# Reshaping a minibinder for a HicA family toxin

A proline sits in a loop at the heart of this binding site, offering its nonpolar ring right beside a charged arginine. It belongs to the target, a bacterial HicA family toxin from a type II toxin-antitoxin system.

Target sequence: MPKIVPVHWTVLEKIFVRDGWQFDRQEGSHRSYVKPGTPRPVVIPAYAAVPVSIIRNVMRTANMDRKRYFALLSEV

Starting minibinder, 81 residues: QPSPEELALAREINAFLGMPEEDPAELMETLRKSGGKDFQYYYWAKYLAERGESKKERERAKELLERMEALIEKYKAEKAQ

Here is the predicted structure of the unmutated complex.
Amino acid sequence: MPKIVPVHWTVLEKIFVRDGWQFDRQEGSHRSYVKPGTPRPVVIPAYAAVPVSIIRNVMRTANMDRKRYFALLSEV
Amino acid sequence: QPSPEELALAREINAFLGMPEEDPAELMETLRKSGGKDFQYYYWAKYLAERGESKKERERAKELLERMEALIEKYKAEKAQ
Repeated sequence: MPKIVPVHWTVLEKIFVRDGWQFDRQEGSHRSYVKPGTPRPVVIPAYAAVPVSIIRNVMRTANMDRKRYFALLSEV
Repeated sequence: QPSPEELALAREINAFLGMPEEDPAELMETLRKSGGKDFQYYYWAKYLAERGESKKERERAKELLERMEALIEKYKAEKAQ
């Protein structure tokens, strides 16, 4: 399984939109996304290189495992 | 080391937000280092304060948010010295 590495925030946005998340609002550099049936938003900072720790946090929020993440990453 | 106030806040964040319980001391160190910028519980509290399903949920989120903001301001002042 490949390593998770920093990616541009738009790559993450595309991944989570494909996973059914919808843009809700932006506060400063931070964009919030919501999905019906999920009580907490996914929050993506609009960084050119989003740190791996944040990627892991948003994957956990979305209940997205590494296999799903890399499958979606290959499509964007 | 985190103060008793900081540890109390960390426990309330864990209980309110329903995530796997984290070490209260590590949670507060994360808040101190991030200044709230990349601290997911800060953004979740802001979301729930506005969009929580019940009045009690919204009020509780607002109370936690205000306490986090006060600590963020304190930590910013400490770094500026």

Every structure here, and every gain, loss or neutral result, is a computational estimate rather than a measurement.

At the start, the binder's third helix makes most of the contacts, meeting target His30, Val34, Pro41 and Val43 and the charged Asp24, Arg25, Glu27 and Arg40. The loop after the binder's first helix reaches target Arg60. Each variant is made from, and compared with, the working design, meaning the best one so far.

## Y47I and R51Y

Together, Y47I and R51Y are computed to be strongly unfavorable. In the third helix, binder Tyr47 rests against target Val34 and Pro41, while binder Arg51 forms a salt bridge with target Asp24. The variant cannot be placed reliably, so its contacts are unknown. Giving up a broad ring and a charge pair may explain the loss, and the starting design stays.

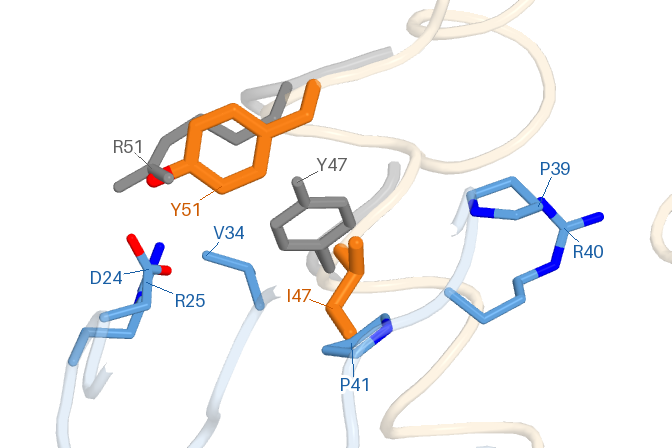
Y47I and R51Y laid onto the earlier pose, with old side chains gray, new ones orange, and target residues including Asp24, Val34 and Pro41 blue. The close-ups each come from a single predicted structure, whose polar contacts are dashed; the text counts only contacts that most of the models share.

## N14L, K37L and A45L

Computed binding goes down with N14L, K37L and A45L. Binder Lys37 lies in a loop against the target's own Tyr47, whereas binder Asn14 and Ala45 are helical residues without a lasting target contact. With no trustworthy pose for the variant, the cause remains open, and the leucines are dropped.

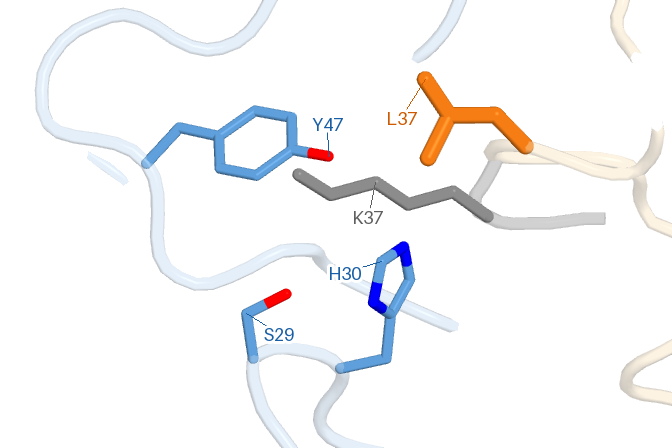
K37L near target Ser29, His30 and Tyr47.

## G18I, E22A and K46A

The combination G18I, E22A and K46A gives a large predicted loss and is set aside. Binder loop residues Gly18 and Glu22 only graze target Arg40 and Arg60, respectively, but binder Lys46 forms a salt bridge with target Glu27. Alanine cannot supply that charge, and isoleucine may restrict a loop where glycine allows freedom. The new pose is too uncertain to check either idea.

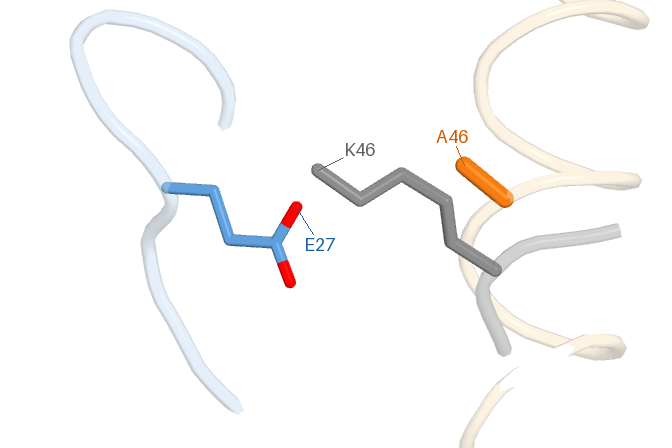
K46A beside target Glu27.

## M19F, W44I and Y47W

The replacements M19F, W44I and Y47W are predicted to improve binding. Binder Phe19 keeps methionine's contact with target Arg60 and also reaches Asn57. Binder Trp47 covers target Val34 and Pro41 as tyrosine does, and adds a hydrogen bond to Asp24, a natural partner for the indole NH. Binder Ile44 still touches target Pro41 but gives up tryptophan's bond to that backbone and its packing against Arg40 and Thr61.

Elsewhere, binder Gln40 gains a bond to the backbone of target Val43, and binder Glu57 pairs with target Arg40, while binder Asp38 loses target His30 and Ile54. A smaller residue at binder position 44 may let the helix settle differently, though no replacement can be credited alone. All three enter the working design.

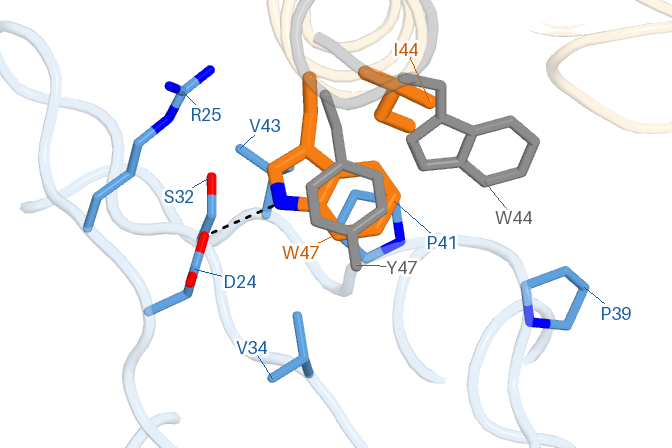
Y47W and W44I with target residues including Asp24, Val34, Pro41 and Val43.

## E21Y, D38R and Q40S

A variant carrying E21Y, D38R and Q40S is expected to reduce affinity and is not kept. Binder Tyr21 offers nothing in place of glutamate's salt bridge to target Arg60. Binder Arg38 still leans on target Tyr47 but lacks aspartate's hydrogen bond. Binder Ser40 seems too short to reproduce glutamine's packing and backbone bond at target Val43.

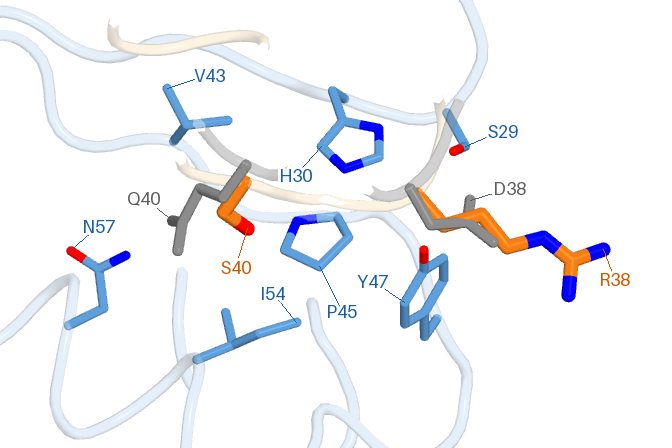
Q40S and D38R with target residues including Val43, Tyr47, Ile54 and Asn57.

## L48F and E50Y

The pair L48F and E50Y is computed to be unfavorable. Binder Phe48 lies against target Arg40 much as leucine does, and binder Tyr50 trades a salt bridge with target Arg25 for packing. The bridge between binder Glu57 and target Arg40 also disappears. Rings appear to compensate poorly for lost charge pairs at these arginines, and the working design stands.

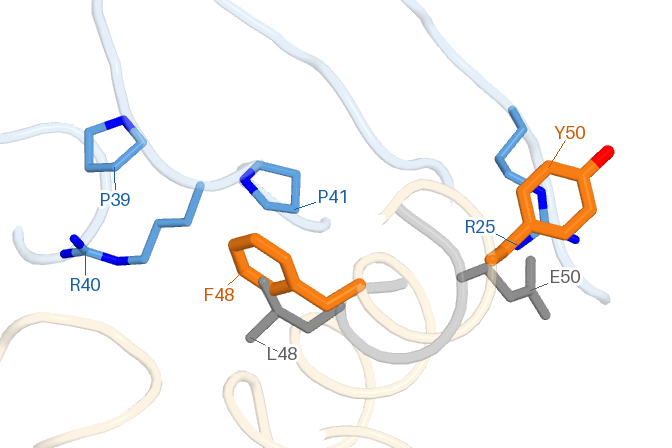
L48F and E50Y near target Arg25, Pro39, Arg40 and Pro41.

## K37R

With K37R, computed binding is essentially unchanged. In the current pose, either side chain at this binder loop position merely brushes target His30, so exchanging one positive group for another probably has little to act on. Lysine stays.

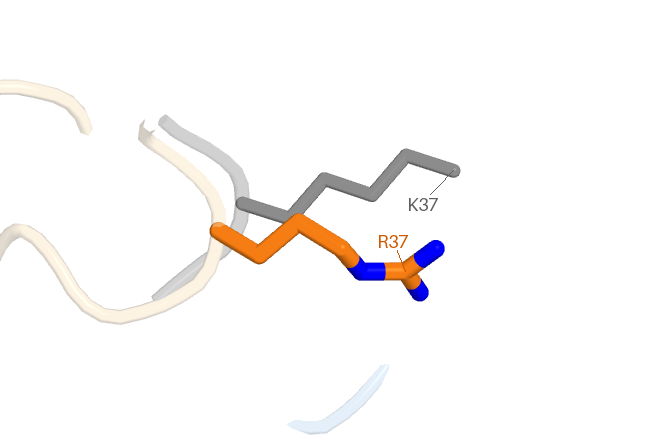
K37R, with no target residue close enough to be drawn.

## Q40S and K46A

Combining Q40S with K46A is predicted to impair binding. Binder Ser40 again loses glutamine's hold on target Val43, and binder Ala46 loses lysine's packing and salt bridge with target Glu27. Binder Glu22 and Tyr41 pick up contacts with target Arg60 as binder Glu21 lets go, apparently without making up the difference. Neither replacement is kept.

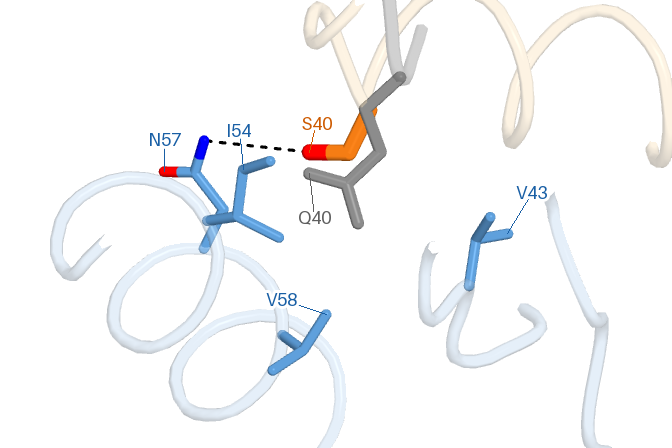
Q40S among target Val43, Ile54, Asn57 and Val58.

## E22N

The single replacement E22N brings a large predicted gain and joins the working design. Binder Glu22, which by now forms a salt bridge with target Arg60, gives way to an asparagine that hydrogen-bonds to target Asn57. Binder Gln40 also bonds to that residue, binder Asp38 bonds to target Ser29, and binder Ile44 reaches target Val43.

An amide can both donate and accept hydrogen bonds, which suits an asparagine partner. The old bridge may be dispensable because binder Glu21 already offers target Arg60 a negative charge.

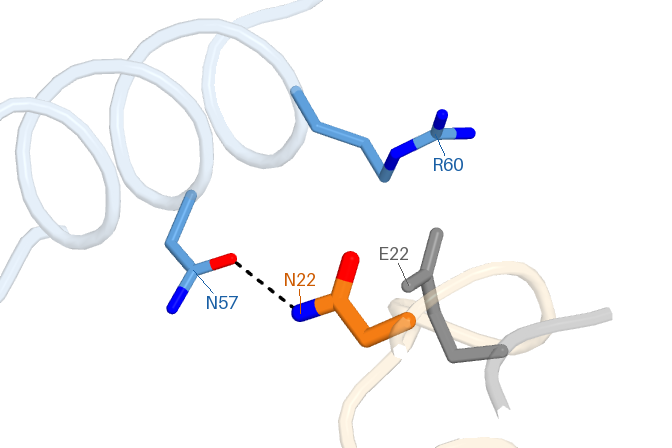
E22N beside target Asn57 and Arg60.

## L17N, E53A and E57D

Computed binding goes down sharply with L17N, E53A and E57D, and the variant is discarded. Binder Asp57 preserves the salt bridge to target Arg40, and binder position 53 has no regular partner in either form. Binder Asn17 loses leucine's faint contact with target Arg40, and the bond from binder Asn22 to target Asn57 vanishes. A polar residue in the first helix might unsettle the following loop, but the direct contacts explain little.

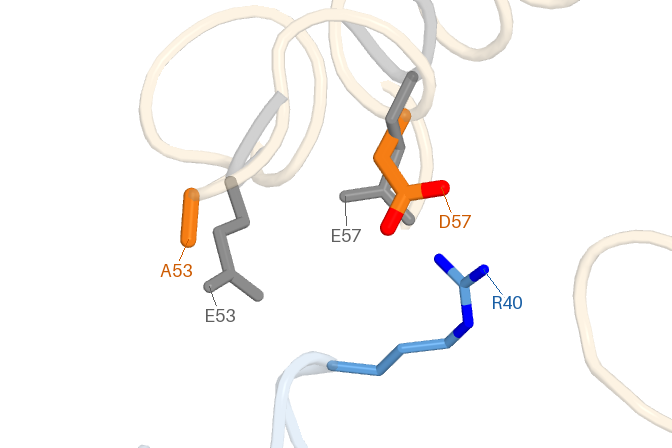
E57D and E53A with target Arg40.

## I44Q

On its own, I44Q is expected to reduce affinity greatly. Binder Ile44 presses against target Pro41 and Val43. Glutamine keeps the proline contact and bonds to its backbone and to target Thr61, yet leaves Val43. Binder Phe19 and Asn22 also lose target Asn57, and binder Asp38 loses target Ser29. The new hydrogen bonds probably fail to repay the cost of burying an amide on a nonpolar patch and disturbing other contacts. Isoleucine stays.

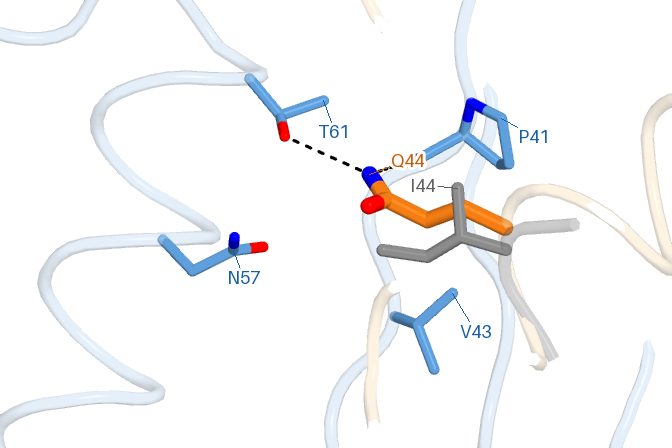
I44Q near target Pro41, Val43, Asn57 and Thr61.

## F19A and W47Y

Making F19A and W47Y together produces a large predicted loss. Binder Ala19 touches target Arg60 but no longer Asn57, which also loses its bonds from binder Asn22 and Gln40. Binder Tyr47 covers target Val34 and Pro41 without tryptophan's bond to Asp24. Either change could be responsible, and neither is carried forward.

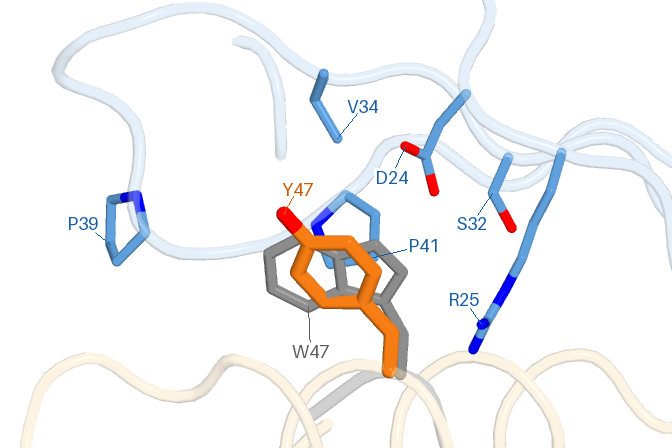
W47Y with target residues including Asp24, Val34 and Pro41.

## F19E and W47V

The variant with F19E and W47V is computed to be highly unfavorable. Binder Glu19 forms a salt bridge with target Arg60 and bonds to the backbone of target Asn57, but phenylalanine's packing on that asparagine goes, as does the bond from binder Asn22. Binder Val47 reaches target Pro41 but not Asp24 or Val34, and binder Ile44 slips off the proline. The added polar contacts seem a poor exchange for aromatic surface, and the working design keeps its rings.

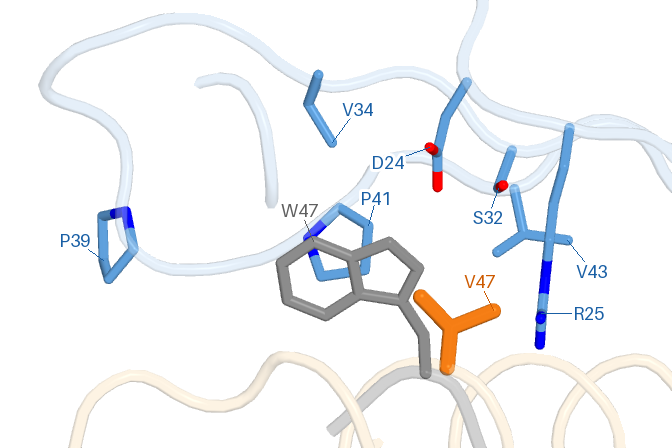
W47V with target residues including Asp24, Val34, Pro41 and Val43.

## P20D

P20D is predicted to be neutral. Neither proline nor aspartate at this binder loop position engages the target consistently, which may be why so different a side chain is tolerated. Proline is retained.

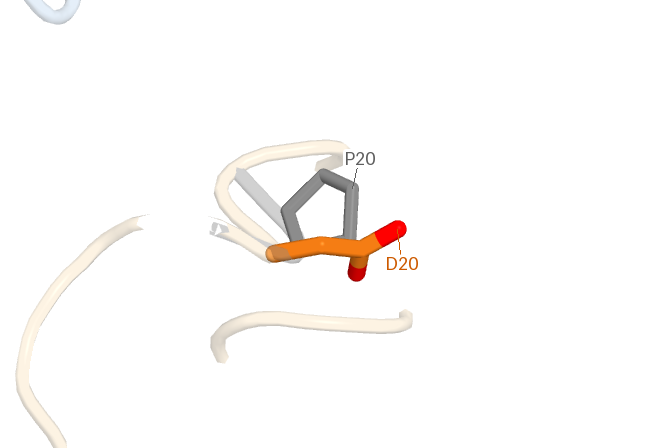
P20D, with no target residue within drawing range.

## F19I, N22L and I44V

The set F19I, N22L and I44V is predicted to impair binding severely and is not adopted. Binder Ile19 keeps target Arg60 but loses Asn57, and the side chain of binder Leu22 cannot form asparagine's hydrogen bond. Binder Val44 still meets target Pro41 and Val43, although binder Gln40 loses its backbone bond there. The contacts point more toward the loop than toward valine, without separating their effects.

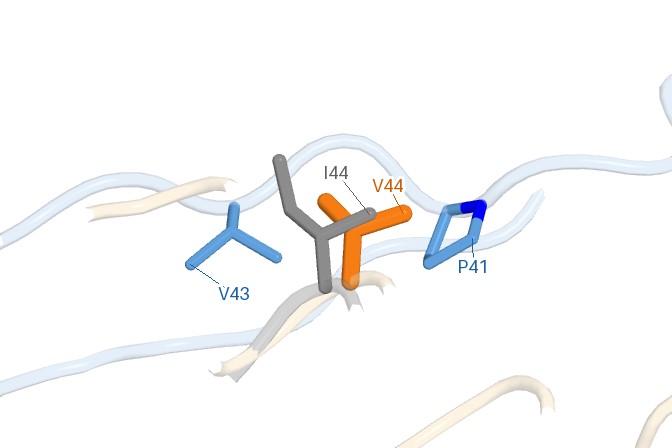
I44V against target Pro41 and Val43.

## L27D and E57D

Computed binding goes up with L27D and E57D, and both pass into the working design. Binder position 27, in the second helix, has no persistent target contact before or after. Binder Asp57, in the fourth, holds the salt bridge to target Arg40 with a shorter side chain. Binder Phe16 now packs against that arginine and binder Leu48 against target Pro41, although binder Glu50 comes near the like-charged target Glu27.

Closer packing on this target loop may explain the gain. E57D also appears in an earlier, much poorer variant, so its individual value is unknown.

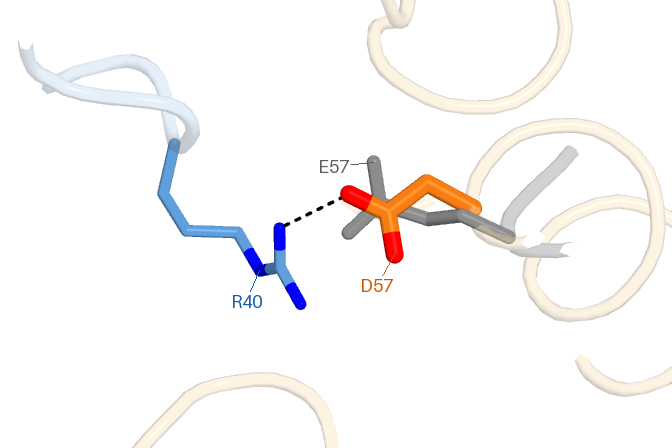
E57D beside target Arg40.

## G18Q, F19S and Y43L

Introducing G18Q, F19S and Y43L is expected to reduce affinity substantially, and the working design is unchanged. Binder position 18 remains marginal, while binder Leu43 keeps target His30 and exchanges Glu27 for Val43. Binder Ser19 scarcely reaches target Arg60, and binder Asn22 and Gln40 lose their bonds to target Asn57. As in the alanine variant, this suggests that the phenylalanine ring supports the nearby polar contacts.

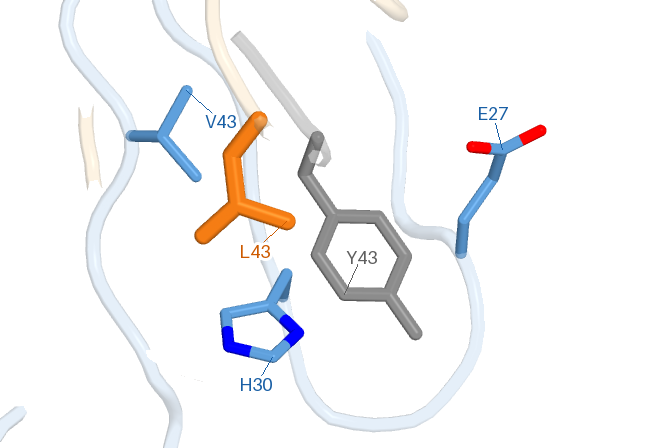
Y43L near target Glu27, His30 and Val43.

## Y41H, W47Y and D57E

Y41H, W47Y and D57E together give a large predicted loss and are left behind. Binder position 41 skims target Asn57 either way, and binder Glu57 still pairs with target Arg40. Binder Tyr47 again lacks the bond to target Asp24, and the recently gained packing by binder Phe16 and Leu48 disappears. Either difference may contribute.

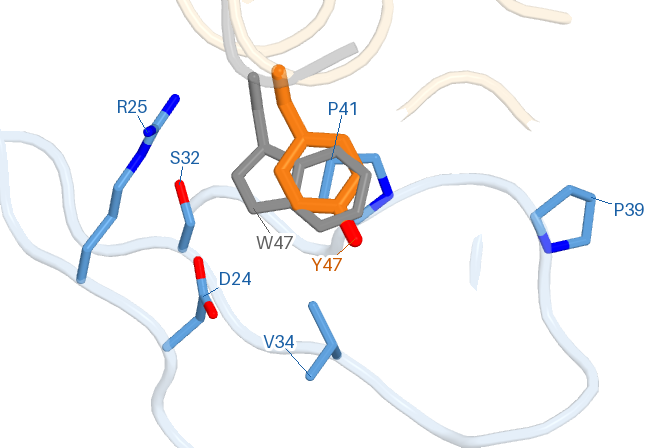
W47Y near target residues including Asp24, Arg25, Val34 and Pro41.

## D38Y and L48G

With D38Y and L48G, computed binding goes down steeply. Binder Tyr38 loses aspartate's bond to target Tyr47, and binder Gly48 has no side chain to lay against target Arg40 and Pro41. That arginine also loses packing from binder Phe16 and its salt bridge with binder Asp57. Glycine may loosen the third helix as well. The variant is rejected.

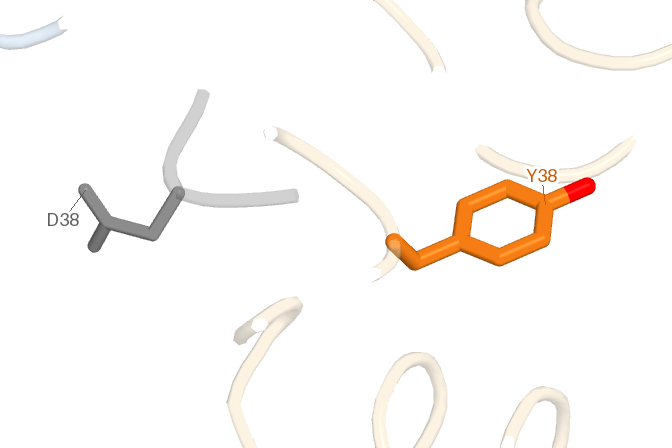
D38Y with the old binder laid onto the new pose and no target residue near enough to draw.

## What the target wants from a binder

The best design overall carries M19F, E22N, L27D, W44I, Y47W and E57D. It shows a large predicted gain over the start, and its interface is modelled with confidence.

Final sequence: QPSPEELALAREINAFLGFPENDPAEDMETLRKSGGKDFQYYYIAKWLAERGESKKDRERAKELLERMEALIEKYKAEKAQ

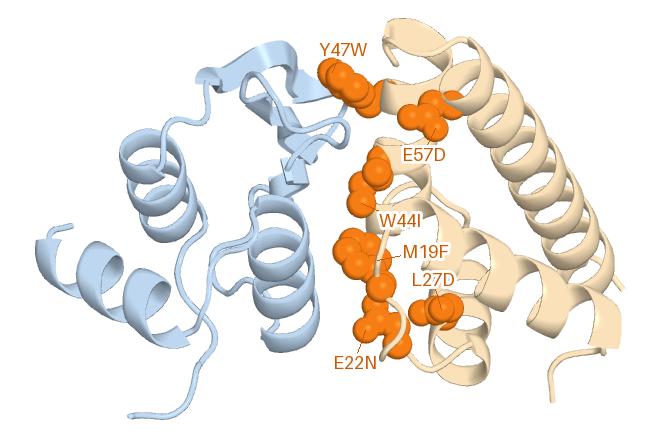
The final complex, with the target pale blue, the binder pale orange and side chains that differ from the start as orange spheres.

The predictions favor nonpolar cover for target Val34, Pro41 and Val43, supplied by binder Ile44, Trp47 and Leu48, with the tryptophan also bonding to target Asp24. At target Asn57 they favor an aromatic ring at binder position 19 and amides at 22 and 40, the latter long enough to reach the backbone of target Val43. The evidence is cleanest for binder Asn22 and Ile44, each tested by a single replacement.

Around this core, the favored design matches charges: binder Glu21, Lys46, Glu50, Arg51 and Asp57 meet target Arg60, Glu27, Arg25, Asp24 and Arg40, respectively. Binder Asp38 adds a hydrogen bond to target Tyr47, while binder positions 20 and 37 tolerate the replacements tried alone.

The predictions argue against glutamine at binder position 44. Less directly, through combined replacements, they also disfavor shrinking binder residues 19, 40, 46, 47 or 48, or exchanging the acids that face arginines for rings. A new hydrogen bond or salt bridge is best judged alongside the contacts it displaces.